The target, a polymerase nucleotidyl transferase domain-containing protein from Alphaproteobacteria, poses a problem of mixed chemistry. Its largely helical site intersperses leucines and an isoleucine with arginines and acidic residues, so a binder must cover hydrocarbon while accommodating charges of both signs.

Target sequence: MAETATSDLLEKVLDTLRRSQSDLRREGIVHAAVFGSVARRQERPDSDIDLLVDVDQQASTIDLLDIIRLERLLSRELGRPVELTVRDRLKPAFRAGVEREAVRAY

Starting antibody Fv: VH: QVQLVQSGAEVKKPGASVKVSCKASGYTFTSARIHWVRQAPGQGLEWMGTINPNDGITNYAQKFQGRVSMTRDTSTSTVYMELSSLRYEDTAVYYCARRSIPYDSSSGRYLVIDFDYWGQGTLVTVSS VL: QSVLTQPASVSGSPGQSITISCTGTSSDVRLGDFVSWYQQHPGKAPKLMIYEDSKRPSGVSSRFSGSKSGNTASLTISGLQAEDEADYYCFSYGGRGRDVFGGGTKLTVL

Here is the predicted structure of the unmutated complex.
């Protein structure tokens, strides 16, 4: 098959996160990965992009407003809704599964 | 109805500290951040910092880091801003203001409403 | 370095439209910043006119509109009235201690 005009969505998301790394680190995001349907390459056209992030816990605490701002920035950049999940705030029942499928951007 | 009521005017000498209070009513105190903004005579608005009343976590403008302390008392629904080592240029009206993040059911998303309610302002005069 | 630049003053005649600009660097206006606008009459606390770039709170006249494109936010006042004479400030949420007001614009209605 020739994918003549379309990039792989997972690779597009990883590339966007890598290009934005310095900005995201300035906002307190020290690591970022993709999980969920996009990471499994099972996304539908209407699927959200699920990101797993680690936050800097020494300088300041990332809160709901910070999450909303970053989700809006990344959603605008990627053209699809983005949901940020902070690793340390995952319920233990889900954490191992999410971590197993996650594909790191940085 | 949301209200932010601030403590009264203060006159201080250089080198002293001032503590201004801001009592919130008419909403769930812990659900919205309180910000402090000052305005020197004839000058513009200057953001000083913010406190999340739920957990007491603060973020300060770099200019004030080391001189400002923001605290809250959830039992009285009151936030405090203390500015130390006062200088003549700290003469200003000090405002508290609320930022809210209400859920908007029609869009299915949170709104970010900056400074929809302000306190009446507290004049702090630094003079010898 | 985060700086929001506004013109120091603008003027207009009753009935005209005027626009006040608020220009920042890419990191001040691009990173999902929520731009808001405030009107301040002398001796009064500021009043929120626009939030989230372009939304009007209840009770604010539809003569006030906001927009954002690239690194510039704009407040437009149509049908200018004498009561619109005031100082106007933009504000951008930068997070992590980087929140900032613009320098302010004095609007004079002639």
């Amino acid at each position: 098959m020739a994918e003549t005009a379309t990039s792989d969505l997972l690779e597009k998301v990883l590339d966007t996160l890598r290009r934005s790394q310095s900005d995201l680190r300035r906002e307190g995001i020290v690591h970022a990965a993709v999980f969920g349907s996009v990471a499994r390459r099972q996304e539908r056209p209407d699927s959200d992009i699920d990101l797993l992030v680690d936050v800097d816990q020494q300088a300041s605490t990332i809160d709901l407003l910070d999450i909303i701002r970053l989700e809006r920035l990344l959603s605008r950049e990627l053209g699809r809704p983005v949901e940020l999940t902070v690793r340390d705030r995952l319920k233990p029942a889900f954490r191992a599964g999410v971590e197993r499928e996650a594909v790191r951007a940085y | 109805q949301v209200q932010l009521v601030q403590s009264g005017a203060e006159v201080k000498k250089p080198g002293a500290s001032v503590k201004v209070s801001c009592k919130a009513s008419g909403y769930t105190f812990t659900s919205a951040r309180i910000h402090w903004v000052r305005q020197a005579p004839g000058q513009g608005l200057e953001w000083m910092g913010t406190i999340n009343p739920n957990d007491g976590i603060t973020n300060y403008a770099q200019k004030f880091q080391g001189r400002v302390s923001m605290t809250r008392d959830t039992s009285t629904s009151t936030v405090y801003m203390e500015l130390s080592s006062l200088r003549y240029e700290d003469t200003a009206v000090y405002y508290c203001a609320r930022r809210s993040i209400p859920y908007d059911s029609s869009s299915g998303r949170y709104l970010v409403i900056d400074f929809d309610y302000w306190g009446q302002g507290t004049l702090v005069t630094v003079s010898s | 370095q985060s700086v929001l630049t506004q013109p120091a003053s603008v003027s207009g005649s009753p009935g005209q439209s005027i626009t006040i600009s608020c220009t920042g660097t890419s990191s001040d206006v691009r990173l999902g910043d929520f731009v808001s606008w405030y009107q301040q009459h002398p001796g009064k606390a500021p009043k929120l006119m626009i939030y989230e770039d372009s939304k009007r709170p209840s009770g604010v006249s539809s003569r006030f509109s906001g927009s954002k494109s690239g690194n510039t936010a704009s407040l437009t006042i149509s049908g200018l009235q004498a009561e619109d004479e005031a100082d106007y400030y933009c504000f951008s949420y930068g997070g992590r201690g980087r929140d900032v007001f613009g320098g302010g614009t004095k609007l004079t209605v002639l």

All structures and binding effects here are computed, not measured in a laboratory. Numbering runs sequentially along each chain rather than following an antibody scheme. Each design modifies the parent sequence, meaning the best one so far.

## Design 1

Heavy-chain R109Y and L111F accompany light-chain D33N. In the parent, R109 lies near the like-charged target R72, L111 has no consistent partner, and D33 forms a salt bridge with target R69. For this variant, binding probably deteriorates. The model cannot place it reliably, and no single substitution can be blamed.

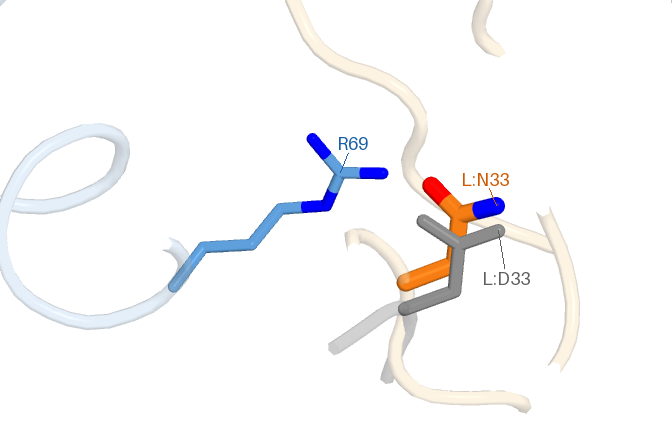
Light-chain D33N near target R69, overlaid on the parent's pose, with old side chains gray, new ones orange and target residues blue. In every panel, a dashed line is a polar contact in that particular model; the text follows the consensus of the predictions, so the two can differ.

## Design 2

Heavy-chain L111Q alters that unengaged leucine, light-chain D33Y replaces the partner of target R69, and light-chain R98K changes an arginine that pairs with target E27 near R26 and R69. With these substitutions, the complex is predicted to form less readily. Its geometry is uncertain, though disturbing two salt bridges may contribute.

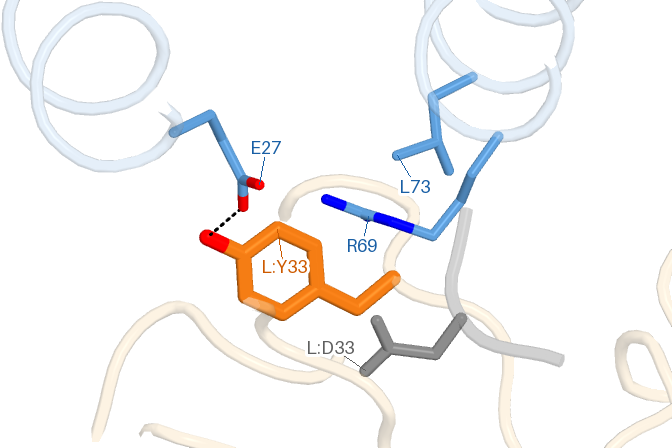
Light-chain D33Y with target E27, R69 and L73.

## Design 3

Heavy-chain R109Y alone removes the positive charge beside target R72. Predicted affinity falls, and no dependable binding mode emerges. Relieving that apparent repulsion with tyrosine does not help this parent.

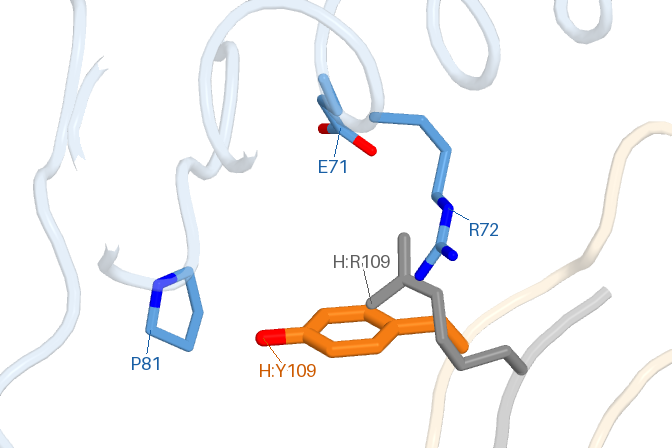
Heavy-chain R109Y with target E71, R72 and P81.

## Design 4

Heavy-chain L111P joins light-chain R30T and L31Y. L111 has no regular contact, R30 makes a salt bridge to target D23 and a backbone hydrogen bond to R76, and L31 rests against target L73. The computed affinity trails that of the parent sequence. With the pose unresolved, the lost charge, added bulk and proline's backbone constraint all remain possible causes.

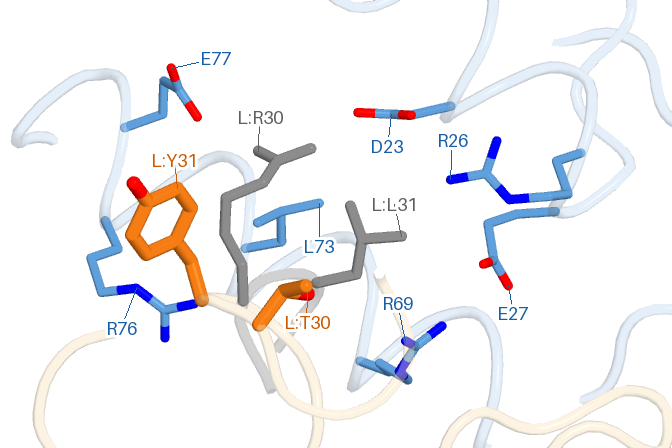
Light-chain L31Y and R30T overlaid on the parent's pose, near target D23, L73 and R76.

## Design 5

Heavy-chain S105D puts an acid at a CDR-H3 position with no lasting target contact. Modelled in complex, the variant seems no different as a binder. The aspartate also finds no partner, which may explain the indifference, although light-chain R96 now meets target S60.

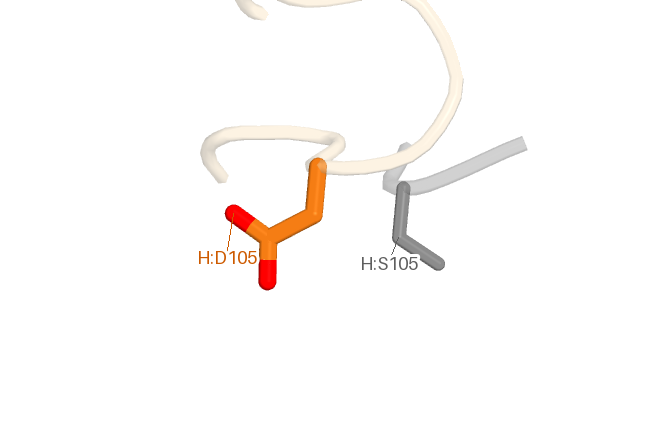
Heavy-chain S105D, with no target residue close enough to draw.

## Design 6

Heavy-chain Y110G comes with light-chain L31G and F34Y. Y110 covers target L64 and I68 and makes a backbone hydrogen bond to R72. L31 touches target L73, while F34 lies against target L65, I68, R69 and R72. Binding probably deteriorates sharply. No trustworthy pose results, but the two glycines strip away nonpolar surface and may loosen their loops.

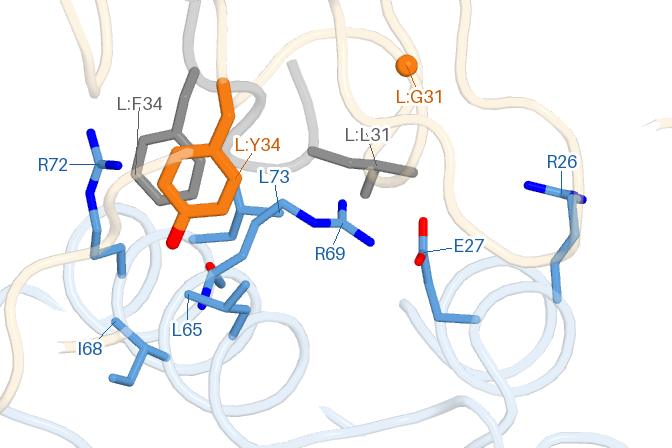
Light-chain F34Y and L31G near target L65, I68, R69, R72 and L73.

## Design 7

Heavy-chain Y110W enlarges the ring over target L64 and I68, and light-chain D33R reverses the charge facing target R69. Light-chain Y93W replaces a tyrosine that touches target L65 and R69 and hydrogen-bonds to D66. The complex is expected to form less readily. Its arrangement is unclear, so repulsion from R69 and crowding by the tryptophans are only conjectures.

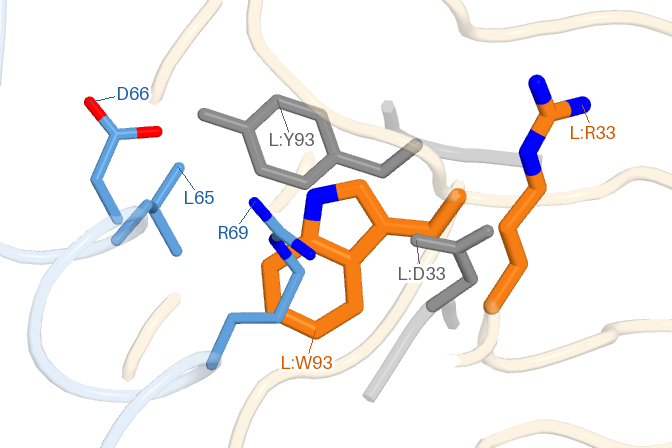
Light-chain Y93W and D33R with target L65, D66 and R69.

## Design 8

Heavy-chain R99F changes a residue lying against target L65. Light-chain Y93V replaces the ring contacting target L65, D66 and R69, and light-chain R96S shortens a side chain touching target E27. Predicted affinity holds steady. F99 keeps the L65 contact, V93 only grazes L65 and R69, and S96 disengages. Either the lost contacts matter little or the substitutions offset one another.

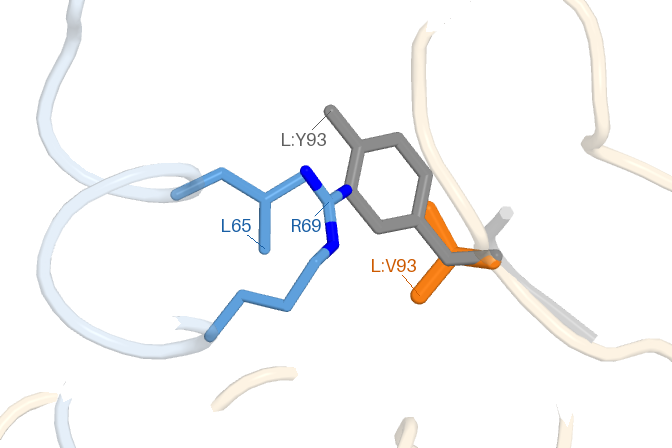
Light-chain Y93V near target L65 and R69, with the parent overlaid on the new pose.

## Design 9

Heavy-chain L111F is tested alone, at a position without a stable target partner. Its computed affinity roughly equals that of the parent sequence. The ring gains no persistent contact either, so it apparently adds little by itself.

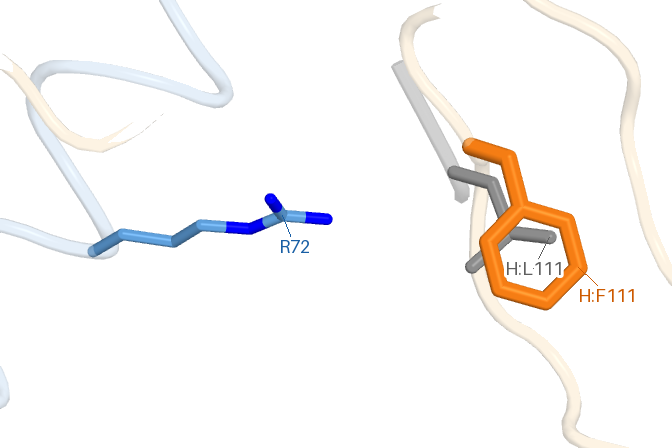
Heavy-chain L111F with target R72.

## Design 10

Heavy-chain R109K keeps the positive charge near target R72 but changes its shape. The modelled variant seems to bind about as well. The lysine has no steady partner, while heavy-chain I57 reaches target S60 and heavy-chain V112 reaches I68. Easing the charge clash again brings no evident benefit.

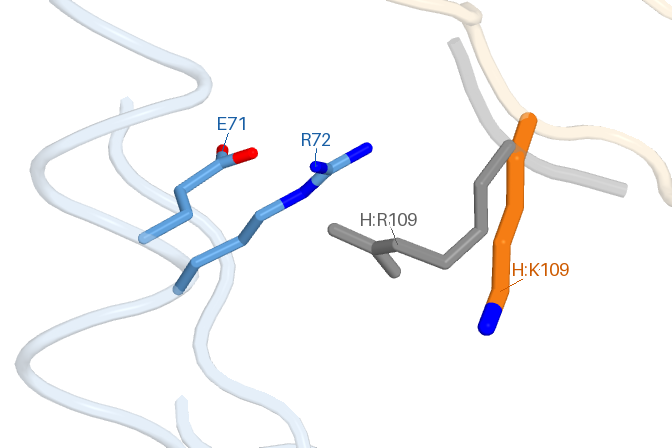
Heavy-chain R109K with target E71 and R72.

## Design 11

Heavy-chain N59L replaces a CDR-H2 asparagine that just brushes target S60. Binding probably persists unchanged. The leucine makes no regular contact, suggesting a peripheral position, and light-chain R96 gains a hydrogen bond to the backbone of target R26. The starting sequence remains the parent.

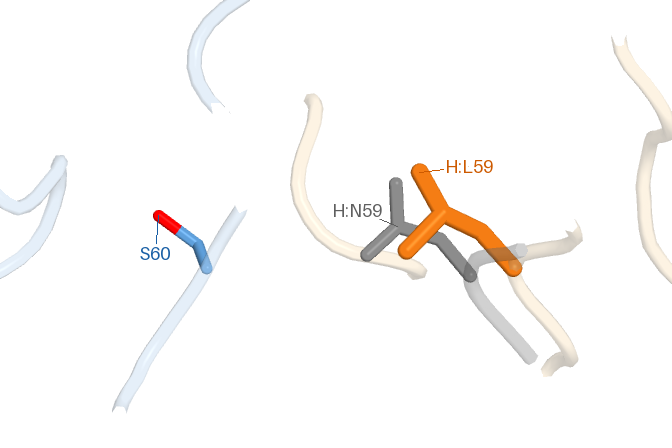
Heavy-chain N59L with target S60.

## Design 12

Heavy-chain P102F and L111F change two unengaged CDR-H3 residues, while light-chain D33N neutralizes the salt-bridge partner of target R69. The complex is predicted to form far more readily, and all three substitutions carry forward.

F111 now lies against target R72, and N33 hydrogen-bonds to R69, but F102 has no consistent contact. The wider interface shifts. Heavy-chain R33 gains a salt bridge to target D66, and heavy-chain N52 a hydrogen bond to D63. Heavy-chain R109 leaves target R72 for D48 and P81, while heavy-chain R99 approaches R69. Heavy-chain Y110 loses target L64, and light-chain Y93 loses L65.

Replacing proline may let CDR-H3 reseat, but P102F is never tested alone. Since L111F is neutral in design 9, the credit belongs to the combination.

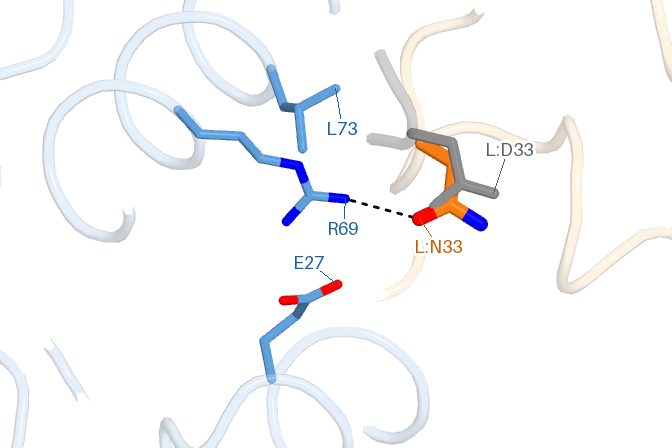
Light-chain D33N near target E27, R69 and L73, with the parent overlaid on the new pose.

## Design 13

Heavy-chain R109L replaces the arginine that pairs with target D48 and touches P81. Heavy-chain F111I removes the ring on target R72, and light-chain F34L removes the one now against target R72, L73 and R76. Predicted affinity falls steeply, and the binder has no well-defined placement. Flat rings may suit these arginines better than branched side chains do, though the lost salt bridge confounds that reading.

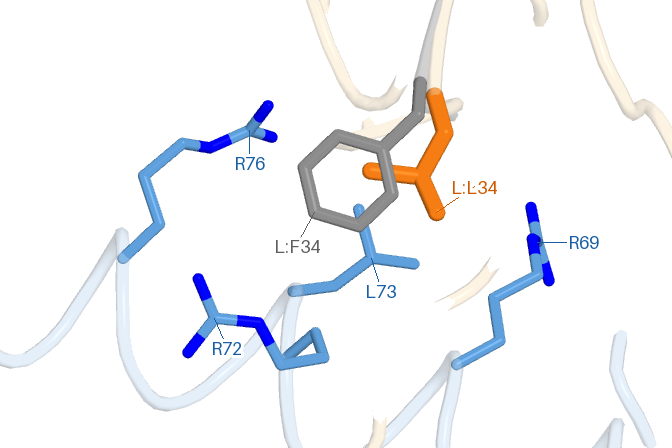
Light-chain F34L overlaid on the parent's pose, near target R69, R72, L73 and R76.

## Design 14

Heavy-chain R99Q removes a positive charge close to target R69. The computed affinity exceeds that of the parent sequence, and the substitution is kept. Q99 settles against target L65, as does heavy-chain R33. Light-chain R30 gains a hydrogen bond to the backbone of target R19, while light-chain R96 leaves E27. Glutamine probably relieves repulsion while remaining long enough to cover the leucine.

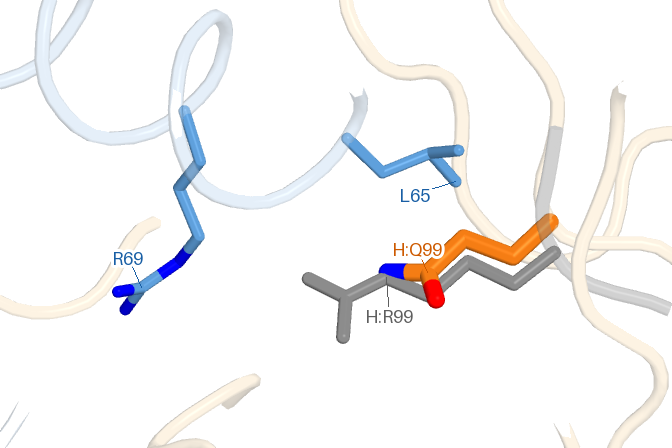
Heavy-chain R99Q with target L65 and R69.

## Design 15

Heavy-chain R109Y replaces the partner of target D48 and P81. Light-chain Y93F removes the hydroxyl from a ring against target R69, and light-chain D99S changes an unengaged acid. The modelled variant seems a stronger binder and becomes the parent sequence.

Y109 keeps P81 without the salt bridge, and F93 keeps R69, while S99 remains unengaged. Light-chain R30 gains a backbone hydrogen bond to target D23, and light-chain R96 loses its bond to the E27 backbone. These contacts do not clearly explain the gain. R109Y is unfavorable in design 3, so either the shifted interface accommodates it or its companions outweigh it.

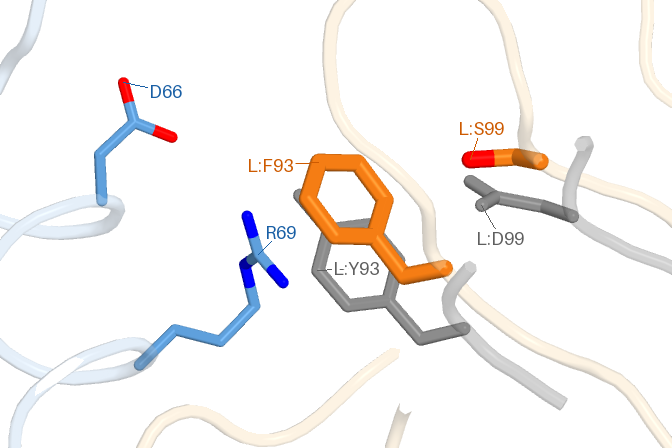
Light-chain Y93F and D99S with target D66 and R69.

## Design 16

Light-chain E52D shortens a glutamate that both lies along target R72 and forms a salt bridge with it. Binding probably deteriorates greatly. The aspartate retains the salt bridge but loses the packing. Elsewhere, light-chain G95 gains a backbone hydrogen bond to target E27, and light-chain R30 moves away from the charge of R19. Charge alone appears insufficient here, with the extra methylene likely providing a close fit.

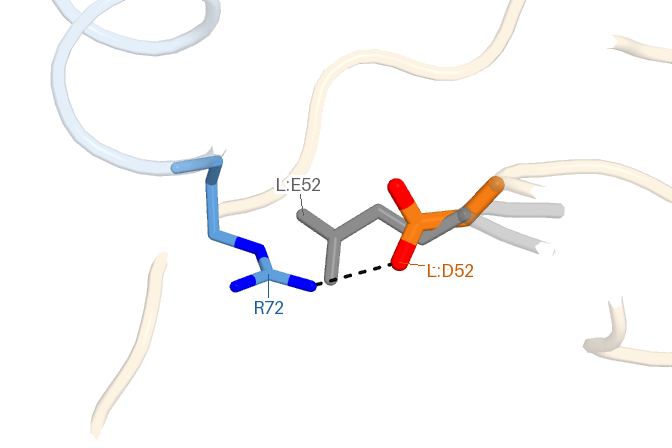
Light-chain E52D with target R72.

## Design 17

Heavy-chain Q99E charges the residue against target L65, and light-chain R96S shortens one touching target S60. Light-chain L31F enlarges a leucine nestled among target D23, L24, L73, L74 and E77, whose backbone hydrogen-bonds to D23. The complex is expected to form less readily.

E99 still meets L65, and S96 only skims R26 and E27. F31 gains target S20 but loses L24 and the hydrogen bond, while light-chain R30 loses its contacts with R19 and D23. The ring may displace CDR-L1, or the acid may sit poorly against leucine, but these effects are not separated.

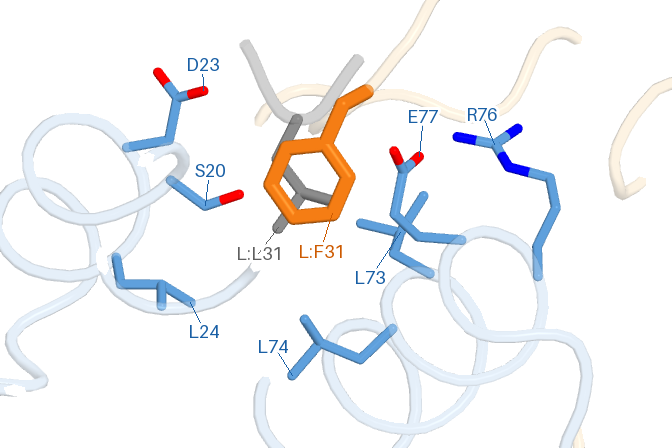
Light-chain L31F with target S20, D23, L24, L73, L74 and E77.

## What the predictions favor

Design 15 is the best overall, with a confidently modelled interface and predicted binding far better than at the start. It carries heavy-chain R99Q, P102F, R109Y and L111F, and light-chain D33N, Y93F and D99S.

Final sequence: VH: QVQLVQSGAEVKKPGASVKVSCKASGYTFTSARIHWVRQAPGQGLEWMGTINPNDGITNYAQKFQGRVSMTRDTSTSTVYMELSSLRYEDTAVYYCARQSIFYDSSSGYYFVIDFDYWGQGTLVTVSS VL: QSVLTQPASVSGSPGQSITISCTGTSSDVRLGNFVSWYQQHPGKAPKLMIYEDSKRPSGVSSRFSGSKSGNTASLTISGLQAEDEADYYCFSFGGRGRSVFGGGTKLTVL

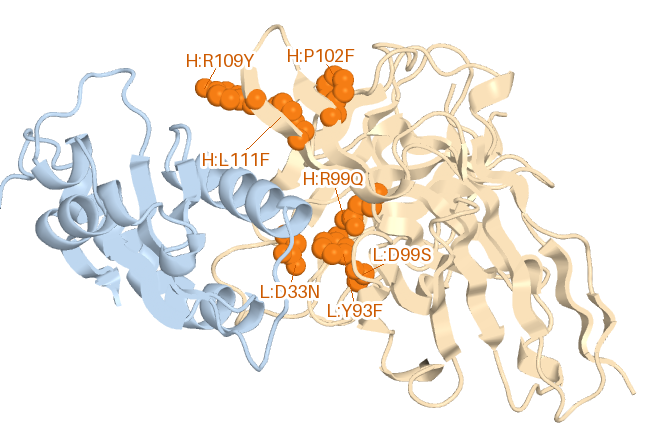
The whole final complex, with the target pale blue, the binder pale orange and side chains that differ from the start as orange spheres.

The predictions favor covering the target's L64, L65 and I68 patch with uncharged side chains, here heavy-chain Q99, I101, Y110 and V112. Beside it, heavy-chain R33 supplies a positive charge for target D63 and D66, supported by heavy-chain N52. Light-chain L31 provides a compact hydrophobe among target L24, L73 and L74.

The target's arginines appear to want close packing as well as polar partners. R72 takes the rings of heavy-chain F111 and light-chain F34, together with the full length of light-chain E52. R69 takes a ring and a neutral amide from light-chain F93 and N33, while R76 pairs with light-chain D53.

The clearest things to avoid are shortening light-chain E52 and keeping arginine at heavy-chain 99. Combined substitutions also caution against stripping the interface rings or replacing light-chain L31 with glycine or an aromatic. Heavy-chain 109 and 111 are best judged in context, since their contacts change as the interface shifts.